# Substitutions in a minibinder against tRNA (cytidine(34)-2'-O)-methyltransferase

The target is a bacterial tRNA (cytidine(34)-2'-O)-methyltransferase.

Target sequence: MSHIAQEKTLKIALYQPDIPQNLGAMMRLCACMGASLDIIEPCGFLWDARKIRQSAMDYYDKITITRHNSWNDFIDLYQGKHRIILMSTKTETPYADFKFQQDDILLAGRESAGVPENVHESVNNRICIPMKHGLRSLNIVNATSMILGEAIRQTEWTT

Starting binder: SDDEELYKFYARLIEELFKDYQELRKKYRKTGDPKVREAFLRAMRALIAILMEFNDLGFFLSFH

Computed backbone of the complex, before any changes:
Amino acid sequence: MSHIAQEKTLKIALYQPDIPQNLGAMMRLCACMGASLDIIEPCGFLWDARKIRQSAMDYYDKITITRHNSWNDFIDLYQGKHRIILMSTKTETPYADFKFQQDDILLAGRESAGVPENVHESVNNRICIPMKHGLRSLNIVNATSMILGEAIRQTEWTT
Amino acid sequence: SDDEELYKFYARLIEELFKDYQELRKKYRKTGDPKVREAFLRAMRALIAILMEFNDLGFFLSFH
Repeated sequence: MSHIAQEKTLKIALYQPDIPQNLGAMMRLCACMGASLDIIEPCGFLWDARKIRQSAMDYYDKITITRHNSWNDFIDLYQGKHRIILMSTKTETPYADFKFQQDDILLAGRESAGVPENVHESVNNRICIPMKHGLRSLNIVNATSMILGEAIRQTEWTT
Repeated sequence: SDDEELYKFYARLIEELFKDYQELRKKYRKTGDPKVREAFLRAMRALIAILMEFNDLGFFLSFH
């Protein structure tokens, strides 16, 4: 019989991350903000399980990290149980207009290539950060930080 | 080095802001007090801002 943690937490999911520094920064973000971190394999860099466990040990009491072998494994686990919300430049819904829930999953695409079209089309919720005047996009970790901050603002209190 | 001292400064600041944020989050969840909520949100915004600056510093130093 498996145990599932009963505490409702926001989740950050990384689709096939390809920059190790961004993984490290996402771990710090999640540890500080109380979110869990899901990794959707394969990564674009060599995943050294021993080094990842060593890094996670410093944050073990503060974050939960879950690896998924594929997009399909991730969807099979969470679809129907959690809303999956893609952070994308290919949508018009500003993140501040979106109504977050306590156990939502914020999905970040690959730094270099985002998510494949089939992933983009299979997700029911999409949000963006409005950018002024053709400015370059934010680093994905910084964009995630802003969106997570708003999600916490909306979900960390009773009305 | 100067870079090492700068990283240590930010790491220490993040730890201090994290403690404040966590204490205020717990107090807000326990009390629901609007004044505590304002303090919690201010601490959250400060922590996020420093985390973003630290991330940008890391990329700057790694590529220059």

All structures and binding effects here are computed predictions, not experimental findings.

## Candidate 1: Leu47Met and Phe59Leu

Summary for Leu47Met with Phe59Leu: a predicted setback. In the binder's second helix, Leu47 packs against target Met33, while Phe59 grazes target Gln21, Asn22 and Asn139. The variant cannot be placed reliably, and either substitution could be responsible. The starting binder remains the working design.

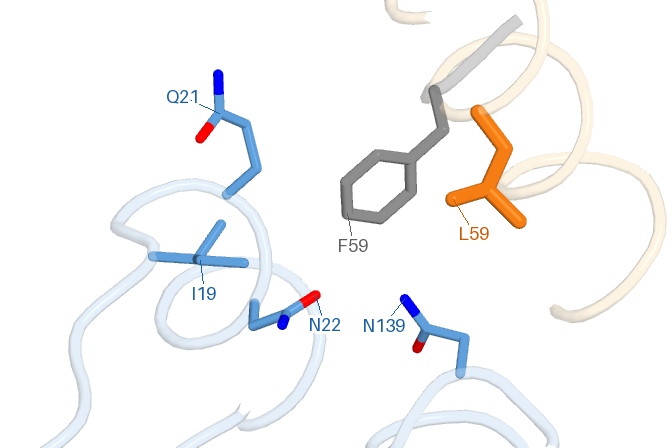
Phe59Leu overlaid on the earlier pose near target Gln21, Asn22 and Asn139, with the old side chain gray, the new one orange and target residues blue. In every panel, a dashed line is a polar contact in that particular model; only those that persist from model to model count as bonds in the text.

## Candidate 2: Asp56Ser

When you put Asp56Ser into the binder, predicted affinity falls. Asp56, on helix 2, hydrogen-bonds to target Asn142, and the variant's position is uncertain. Serine may be too short to keep that bond, so Asp56 stays.

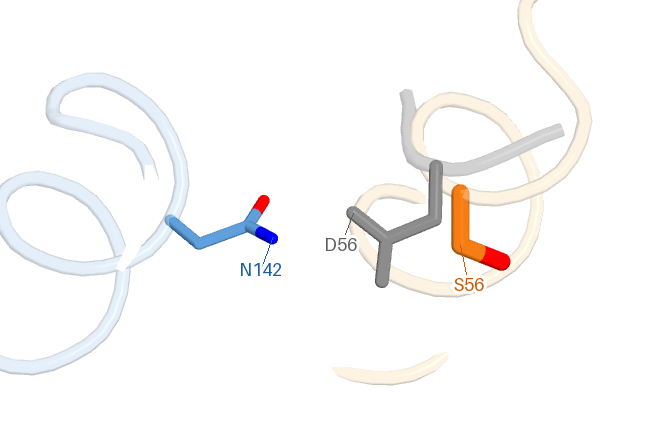
Asp56Ser overlaid on the earlier pose beside target Asn142.

## Candidate 3: Phe59Gln

Following Phe59Gln, the binder is expected to bind more tightly. Gln59 only brushes target Asn139, but an amide plausibly suits this polar patch better than an aromatic ring. Elsewhere, binder Arg29 gains packing against target Glu156 and binder Phe40 against target Ile152, although binder Glu15 nears the like-charged target Asp58. This becomes the working design.

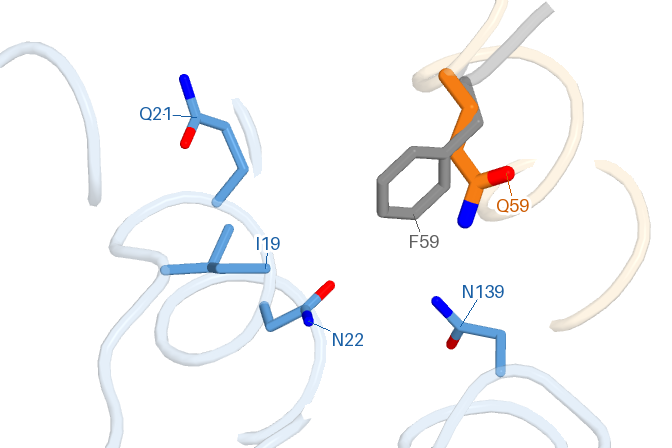
Phe59Gln with target Gln21, Asn22 and Asn139.

## Candidate 4: Arg29Leu and Gln59Asn

Carrying Arg29Leu and Gln59Asn, the binder is predicted to be much weaker than the working design. Arg29, on helix 1, forms salt bridges with target Glu7 and Glu156, which leucine cannot do. That seems costlier than shortening the lightly engaged Gln59, but no dependable pose emerges and the effects are not separated. Both are dropped.

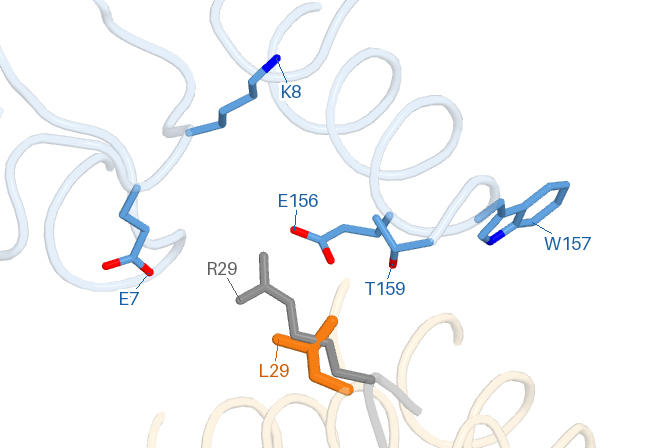
Arg29Leu with target Glu7 and Glu156.

## Candidate 5: Asp20Glu and Tyr28Leu

The Asp20Glu, Tyr28Leu variant's modelled binding far outperforms the working design. Both sit on helix 1, where position 20 has no steady target contact before or after. Tyr28 packs against target Glu156 and Trp157, whereas Leu28 keeps only Trp157. Binder Arg37 gains packing on Trp157 and binder Leu51 on target Leu29, while binder Arg29 loses packing but keeps its salt bridges.

Leucine may let the helices settle better, and glutamate generally favors helices more than aspartate, but neither can be credited alone. Both carry forward.

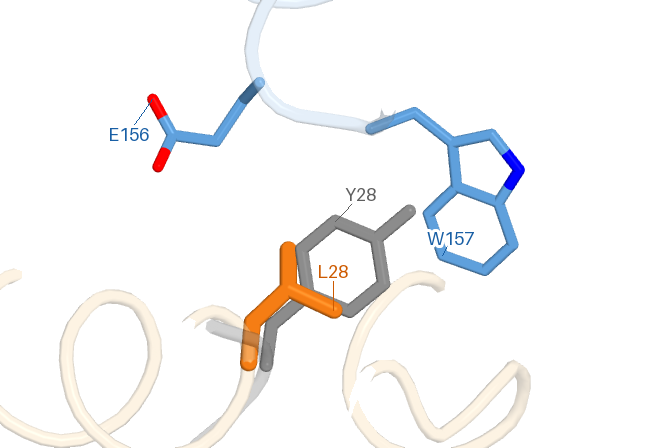
Tyr28Leu with target Glu156 and Trp157.

## Candidate 6: Ile48Val

Summary for Ile48Val: a large predicted setback. Valine on helix 2 still meets target Met33 and Ser145, as isoleucine does, and binder Leu51 gains contact with Met33. These contacts do not explain the drop, though one less carbon may leave the site underfilled. Ile48 stays.

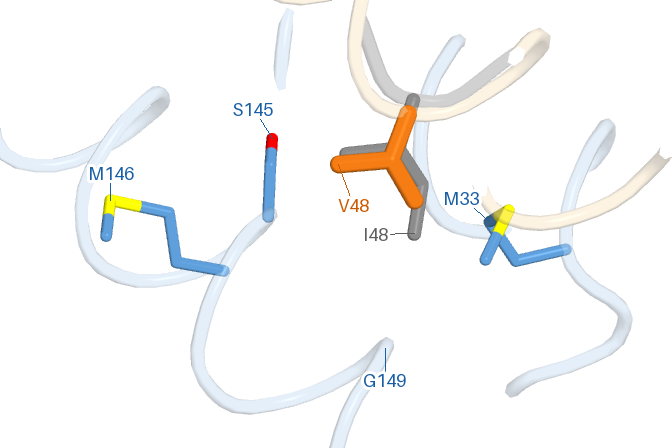
Ile48Val with target Met33 and Ser145.

## Candidate 7: Leu47Ile and Asp56His

When you put Leu47Ile and Asp56His into the binder, predicted affinity falls sharply. Leu47 rests on target Met33 and Asp56 bonds to target Asn142; the variant has no trustworthy placement. Isoleucine's branching near the backbone could disturb the packing, or histidine's ring could spoil the bond. Neither is kept.

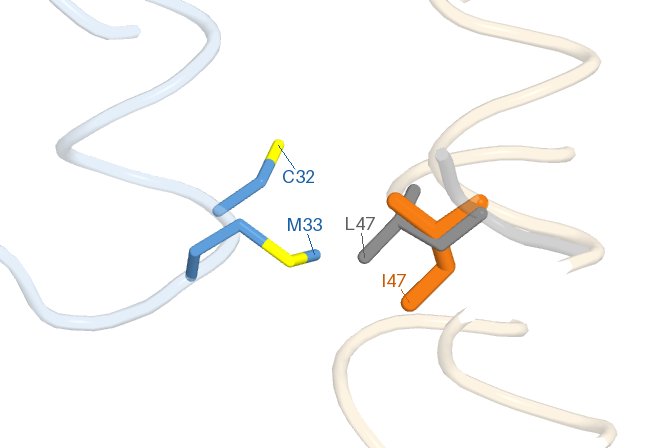
Leu47Ile with target Cys32 and Met33.

## Candidate 8: Gly32Asn

Following Gly32Asn, the binder is expected to bind about as tightly as the working design. Neither residue steadily touches the target from the loop between the binder's helices, which probably explains the tolerance. Gly32 is retained.

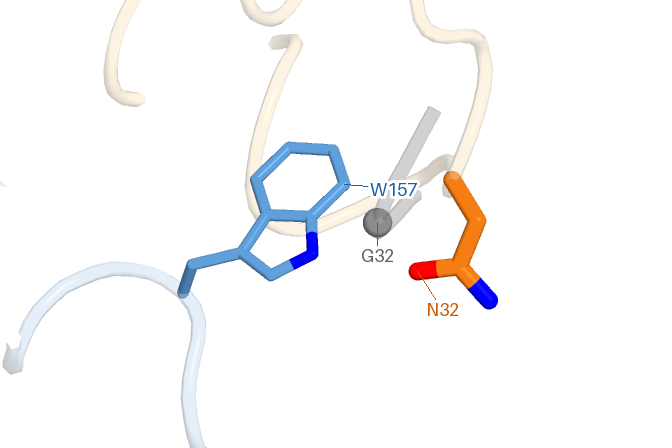
Gly32Asn with target Trp157.

## Candidate 9: Asn55Phe

Carrying Asn55Phe, the binder is probably much weaker, by prediction, than the working design. Asn55, on helix 2, hydrogen-bonds to target Asn139 and Asn142 and packs against target Val141. Phenylalanine adds bulk and cannot make those bonds, which may be why no clear binding mode appears. Asn55 stays.

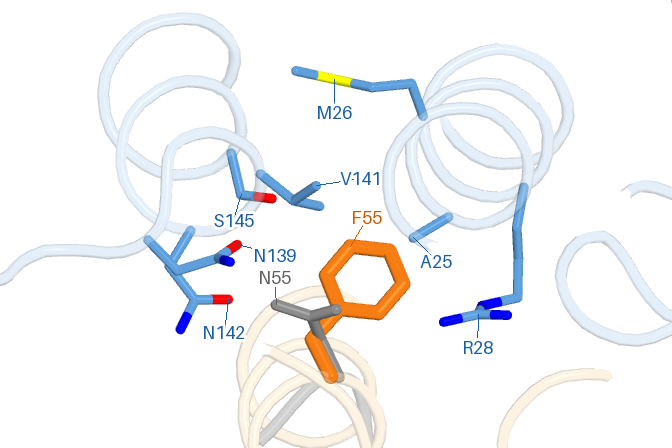
Asn55Phe overlaid on the earlier pose among target Asn139, Val141 and Asn142.

## Candidate 10: Arg37Glu and Phe40Arg

The Arg37Glu, Phe40Arg variant's computed binding falls far short of the working design. On helix 2, Arg37 hydrogen-bonds to the backbone of target Arg153, despite their like charges, and packs on target Trp157. Phe40 covers target Ile152 and Glu156.

The new charges look complementary to Arg153 and Glu156, yet the complex is poorly defined. Losing the backbone bond, the aromatic packing or both may outweigh any attraction. Both are discarded.

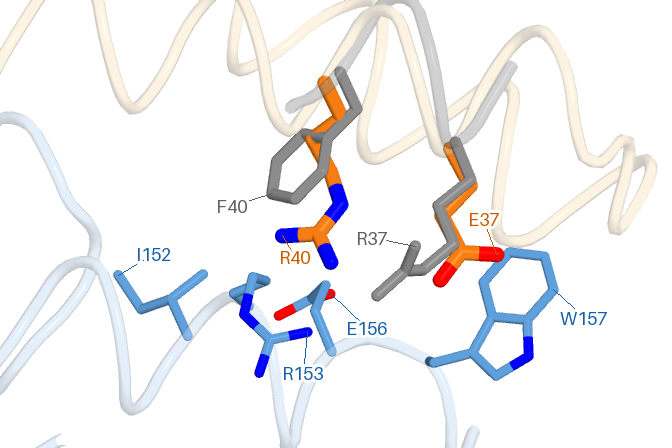
Arg37Glu and Phe40Arg overlaid on the earlier pose with target Ile152, Arg153, Glu156 and Trp157.

## Candidate 11: Ile48Arg

Summary for Ile48Arg: a major predicted setback. A long, charged side chain replaces the one packed against target Met33 and Ser145, and the variant does not dock convincingly. Together with the valine result, this suggests a site that needs a closely fitting hydrophobic residue. Ile48 remains.

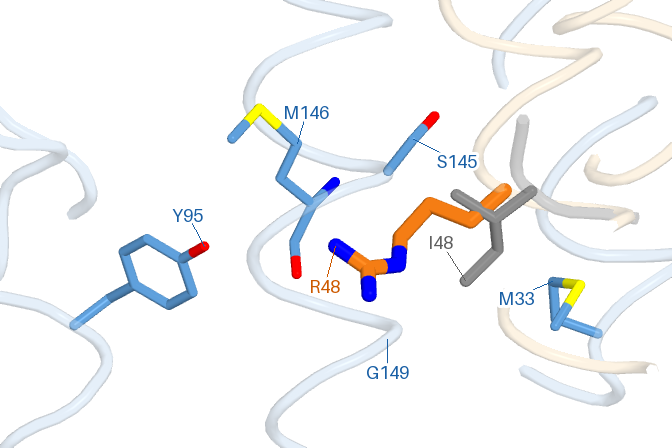
Ile48Arg overlaid on the earlier pose near target Met33 and Ser145.

## Candidate 12: Met44His and Leu51Phe

When you put Met44His and Leu51Phe into the binder, modelled affinity drops steeply. On helix 2, Met44 lies against target Gly149 and Ile152, and Leu51 against target Arg28, Leu29 and Cys32. The variant's pose is unresolved. Rigid rings may fit poorly where aliphatic chains nestle against target helices, though either substitution could be the cause. Neither is adopted.

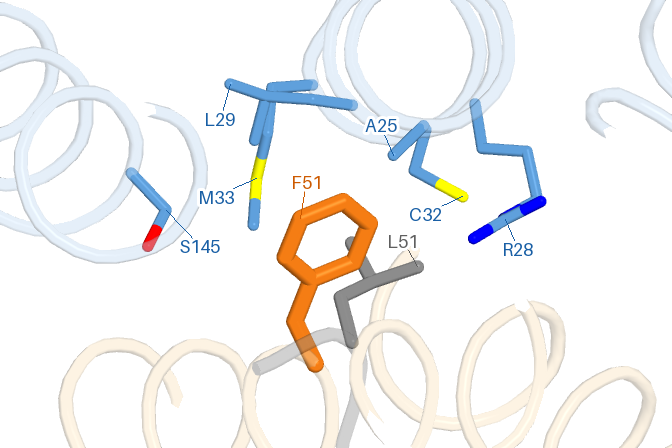
Leu51Phe with target Arg28, Leu29 and Cys32.

## Candidate 13: Phe40Leu

Following Phe40Leu, the binder is expected to bind far less tightly. No reliable arrangement replaces the packing of Phe40 on target Ile152 and Glu156. Because leucine is also hydrophobic, the ring's size and flat shape probably matter. Phe40 stays.

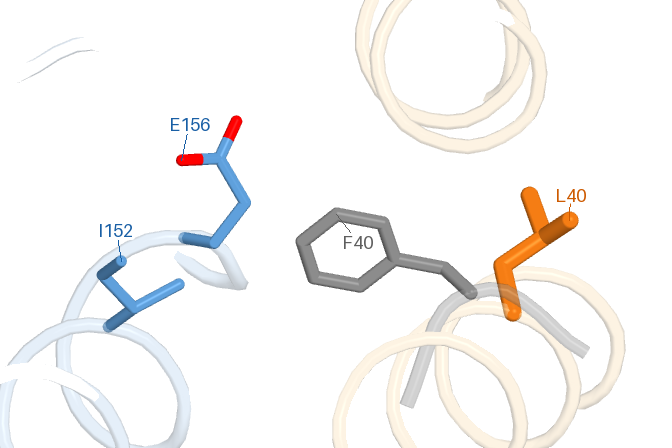
Phe40Leu overlaid on the earlier pose beside target Ile152 and Glu156.

## Candidate 14: Phe40Arg and Asn55Tyr

Carrying Phe40Arg and Asn55Tyr, the binder is predicted to be far weaker than the working design. The pair removes the ring against target Ile152 and the amide bonded to target Asn139 and Asn142, leaving the placement in doubt. Both positions are sensitive to single substitutions, so both may contribute. Neither carries forward.

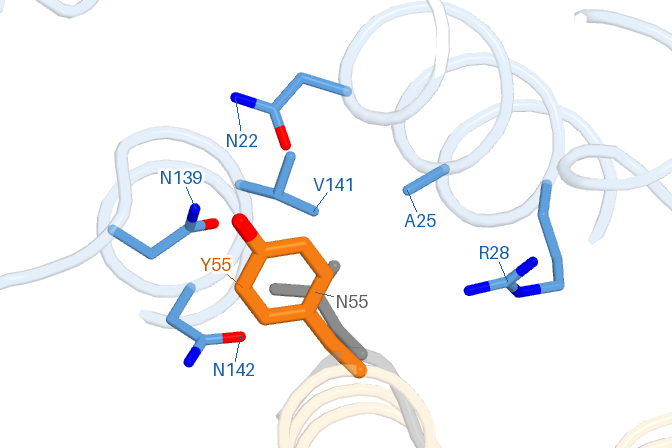
Asn55Tyr overlaid on the earlier pose near target Asn139, Val141 and Asn142.

## Candidate 15: Tyr7Ile and Ile48Asp

The Tyr7Ile, Ile48Asp variant's predicted binding badly underperforms the working design. Tyr7, early in helix 1, only skims target Met57, whereas Ile48 packs on target Met33 and Ser145. No credible pose results. A carboxylate at the sensitive position 48 is the likelier cause, though it is not tested alone. Both are set aside.

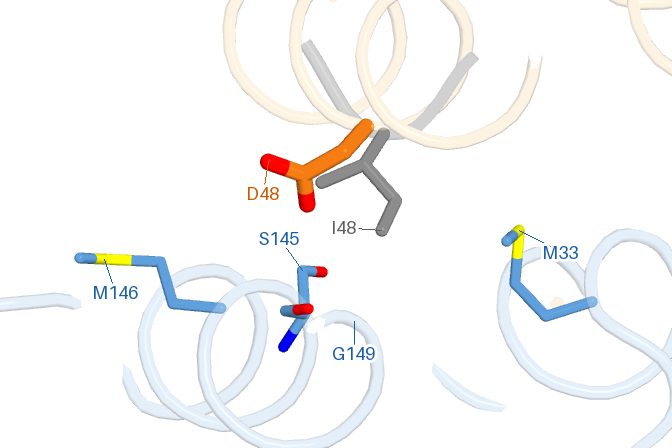
Ile48Asp overlaid on the earlier pose near target Met33 and Ser145.

## Candidate 16: Arg25Lys and Arg29Lys

Summary for Arg25Lys with Arg29Lys: a predicted setback. On helix 1, Lys25 still packs against target Glu156 but loses arginine's salt bridge to it. Lys29 makes only glancing contact with target Glu7 and Glu156, losing both bridges. Hydrogen bonds from binder Tyr21 and Arg37 to the backbone of target Met33 and Arg153, respectively, also disappear.

Positive charge alone seems insufficient, perhaps because arginine reaches farther and offers more hydrogen-bond donors. Both arginines stay.

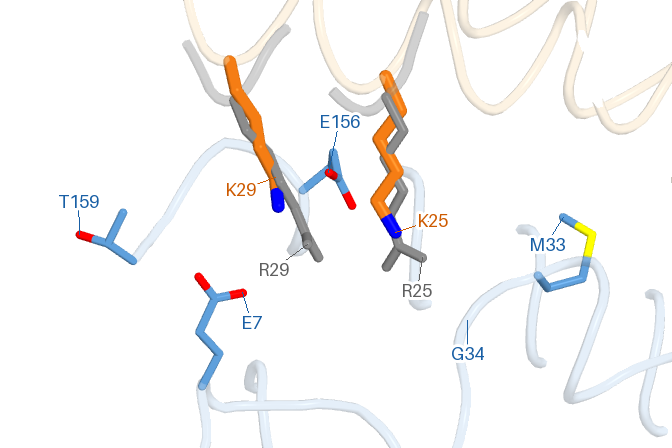
Arg25Lys and Arg29Lys with target Glu7 and Glu156.

## Candidate 17: Arg25His

When you put Arg25His into the binder, expected affinity falls heavily. Histidine is shorter and mostly neutral, so it probably cannot replace the salt bridge to target Glu156, and the variant finds no convincing position. Arg25 is kept.

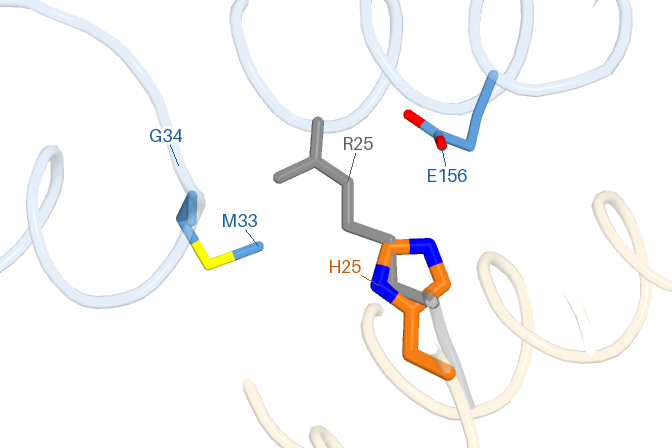
Arg25His overlaid on the earlier pose near target Met33, Gly34 and Glu156.

## Candidate 18: Asp3Tyr and Phe18Ala

Following Asp3Tyr and Phe18Ala, the binder is predicted to bind more tightly. Position 3 makes no steady target contact either way, and Ala18 still packs on target Cys32. Binder Gln22 gains hydrogen bonds to the backbone of target Ala31 and Cys32, and binder Arg25 to that of target Gly34, while binder Leu51 loses target Leu29.

Removing the ring may let helix 1 approach more closely, although the two substitutions are not tested separately. Both enter the working design.

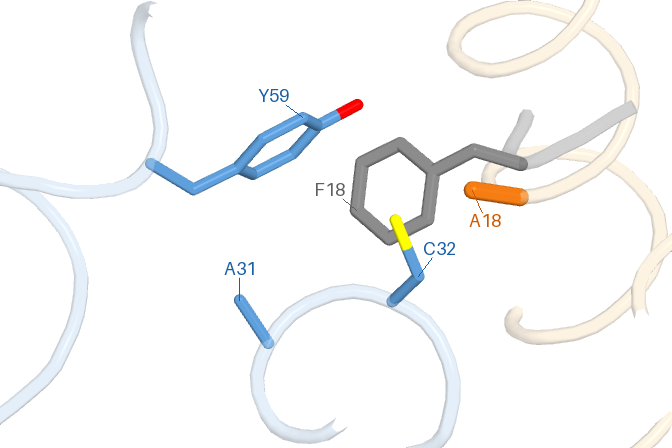
Phe18Ala with target Ala31, Cys32 and Tyr59.

## Candidate 19: Gln22Ser and Arg45Ile

Carrying Gln22Ser and Arg45Ile, the binder is predicted to be about as strong as the working design. Ser22 loses glutamine's bonds to the backbone of target Ala31 and Cys32, while position 45, on helix 2, has no steady contact in either form. Binder Ile14 gains packing on target Met57, and binder Leu51 loses target Met33. The lost bonds may be dispensable or offset elsewhere. The working design is unchanged.

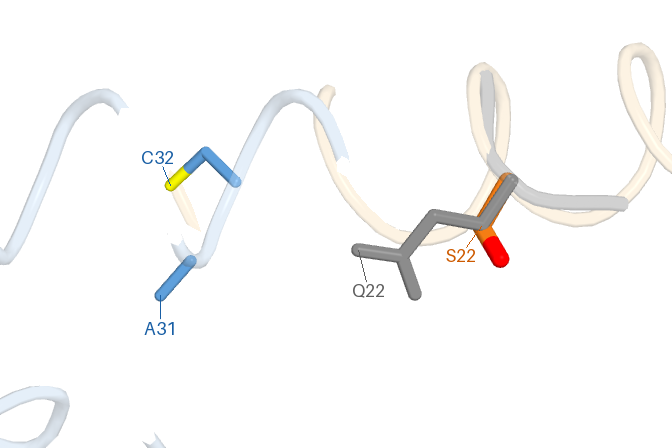
Gln22Ser with target Ala31 and Cys32.

## The final design

Candidate 18 is the overall best, with a confidently modelled interface and much better predicted binding than the start. It carries Asp3Tyr, Phe18Ala, Asp20Glu, Tyr28Leu and Phe59Gln.

Final binder: SDYEELYKFYARLIEELAKEYQELRKKLRKTGDPKVREAFLRAMRALIAILMEFNDLGQFLSFH

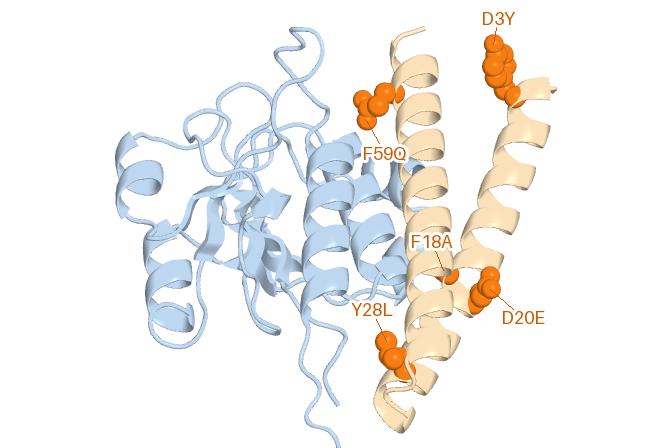
The final complex, with the target pale blue, the binder pale orange and side chains that differ from the start as orange spheres.

## What this target wants from a binder

The predictions favor a closely fitted hydrophobic face on binder helix 2. It has phenylalanine at 40 against target Ile152 and Glu156, and isoleucine at 48 against target Met33 and Ser145. Binder Met44, Leu47 and Leu51 pack around target Cys32 and Met33, though they are varied only in pairs of substitutions.

Polar contacts flank this face. Binder Asn55 and Asp56 supply hydrogen bonds at target Asn139 and Asn142, and glutamine is favored at binder position 59, bonding to target Asn22 in the final model. Arginines at binder positions 25 and 29 pair with target Glu156, with the clearest evidence for 25. Smaller side chains at binder positions 18 and 28 accompany gains, each alongside a second substitution.

The predictions argue against shrinking binder residues 40, 48 or 56, putting charge at 48, placing an aromatic ring at 55, or exchanging the arginine pair for lysines.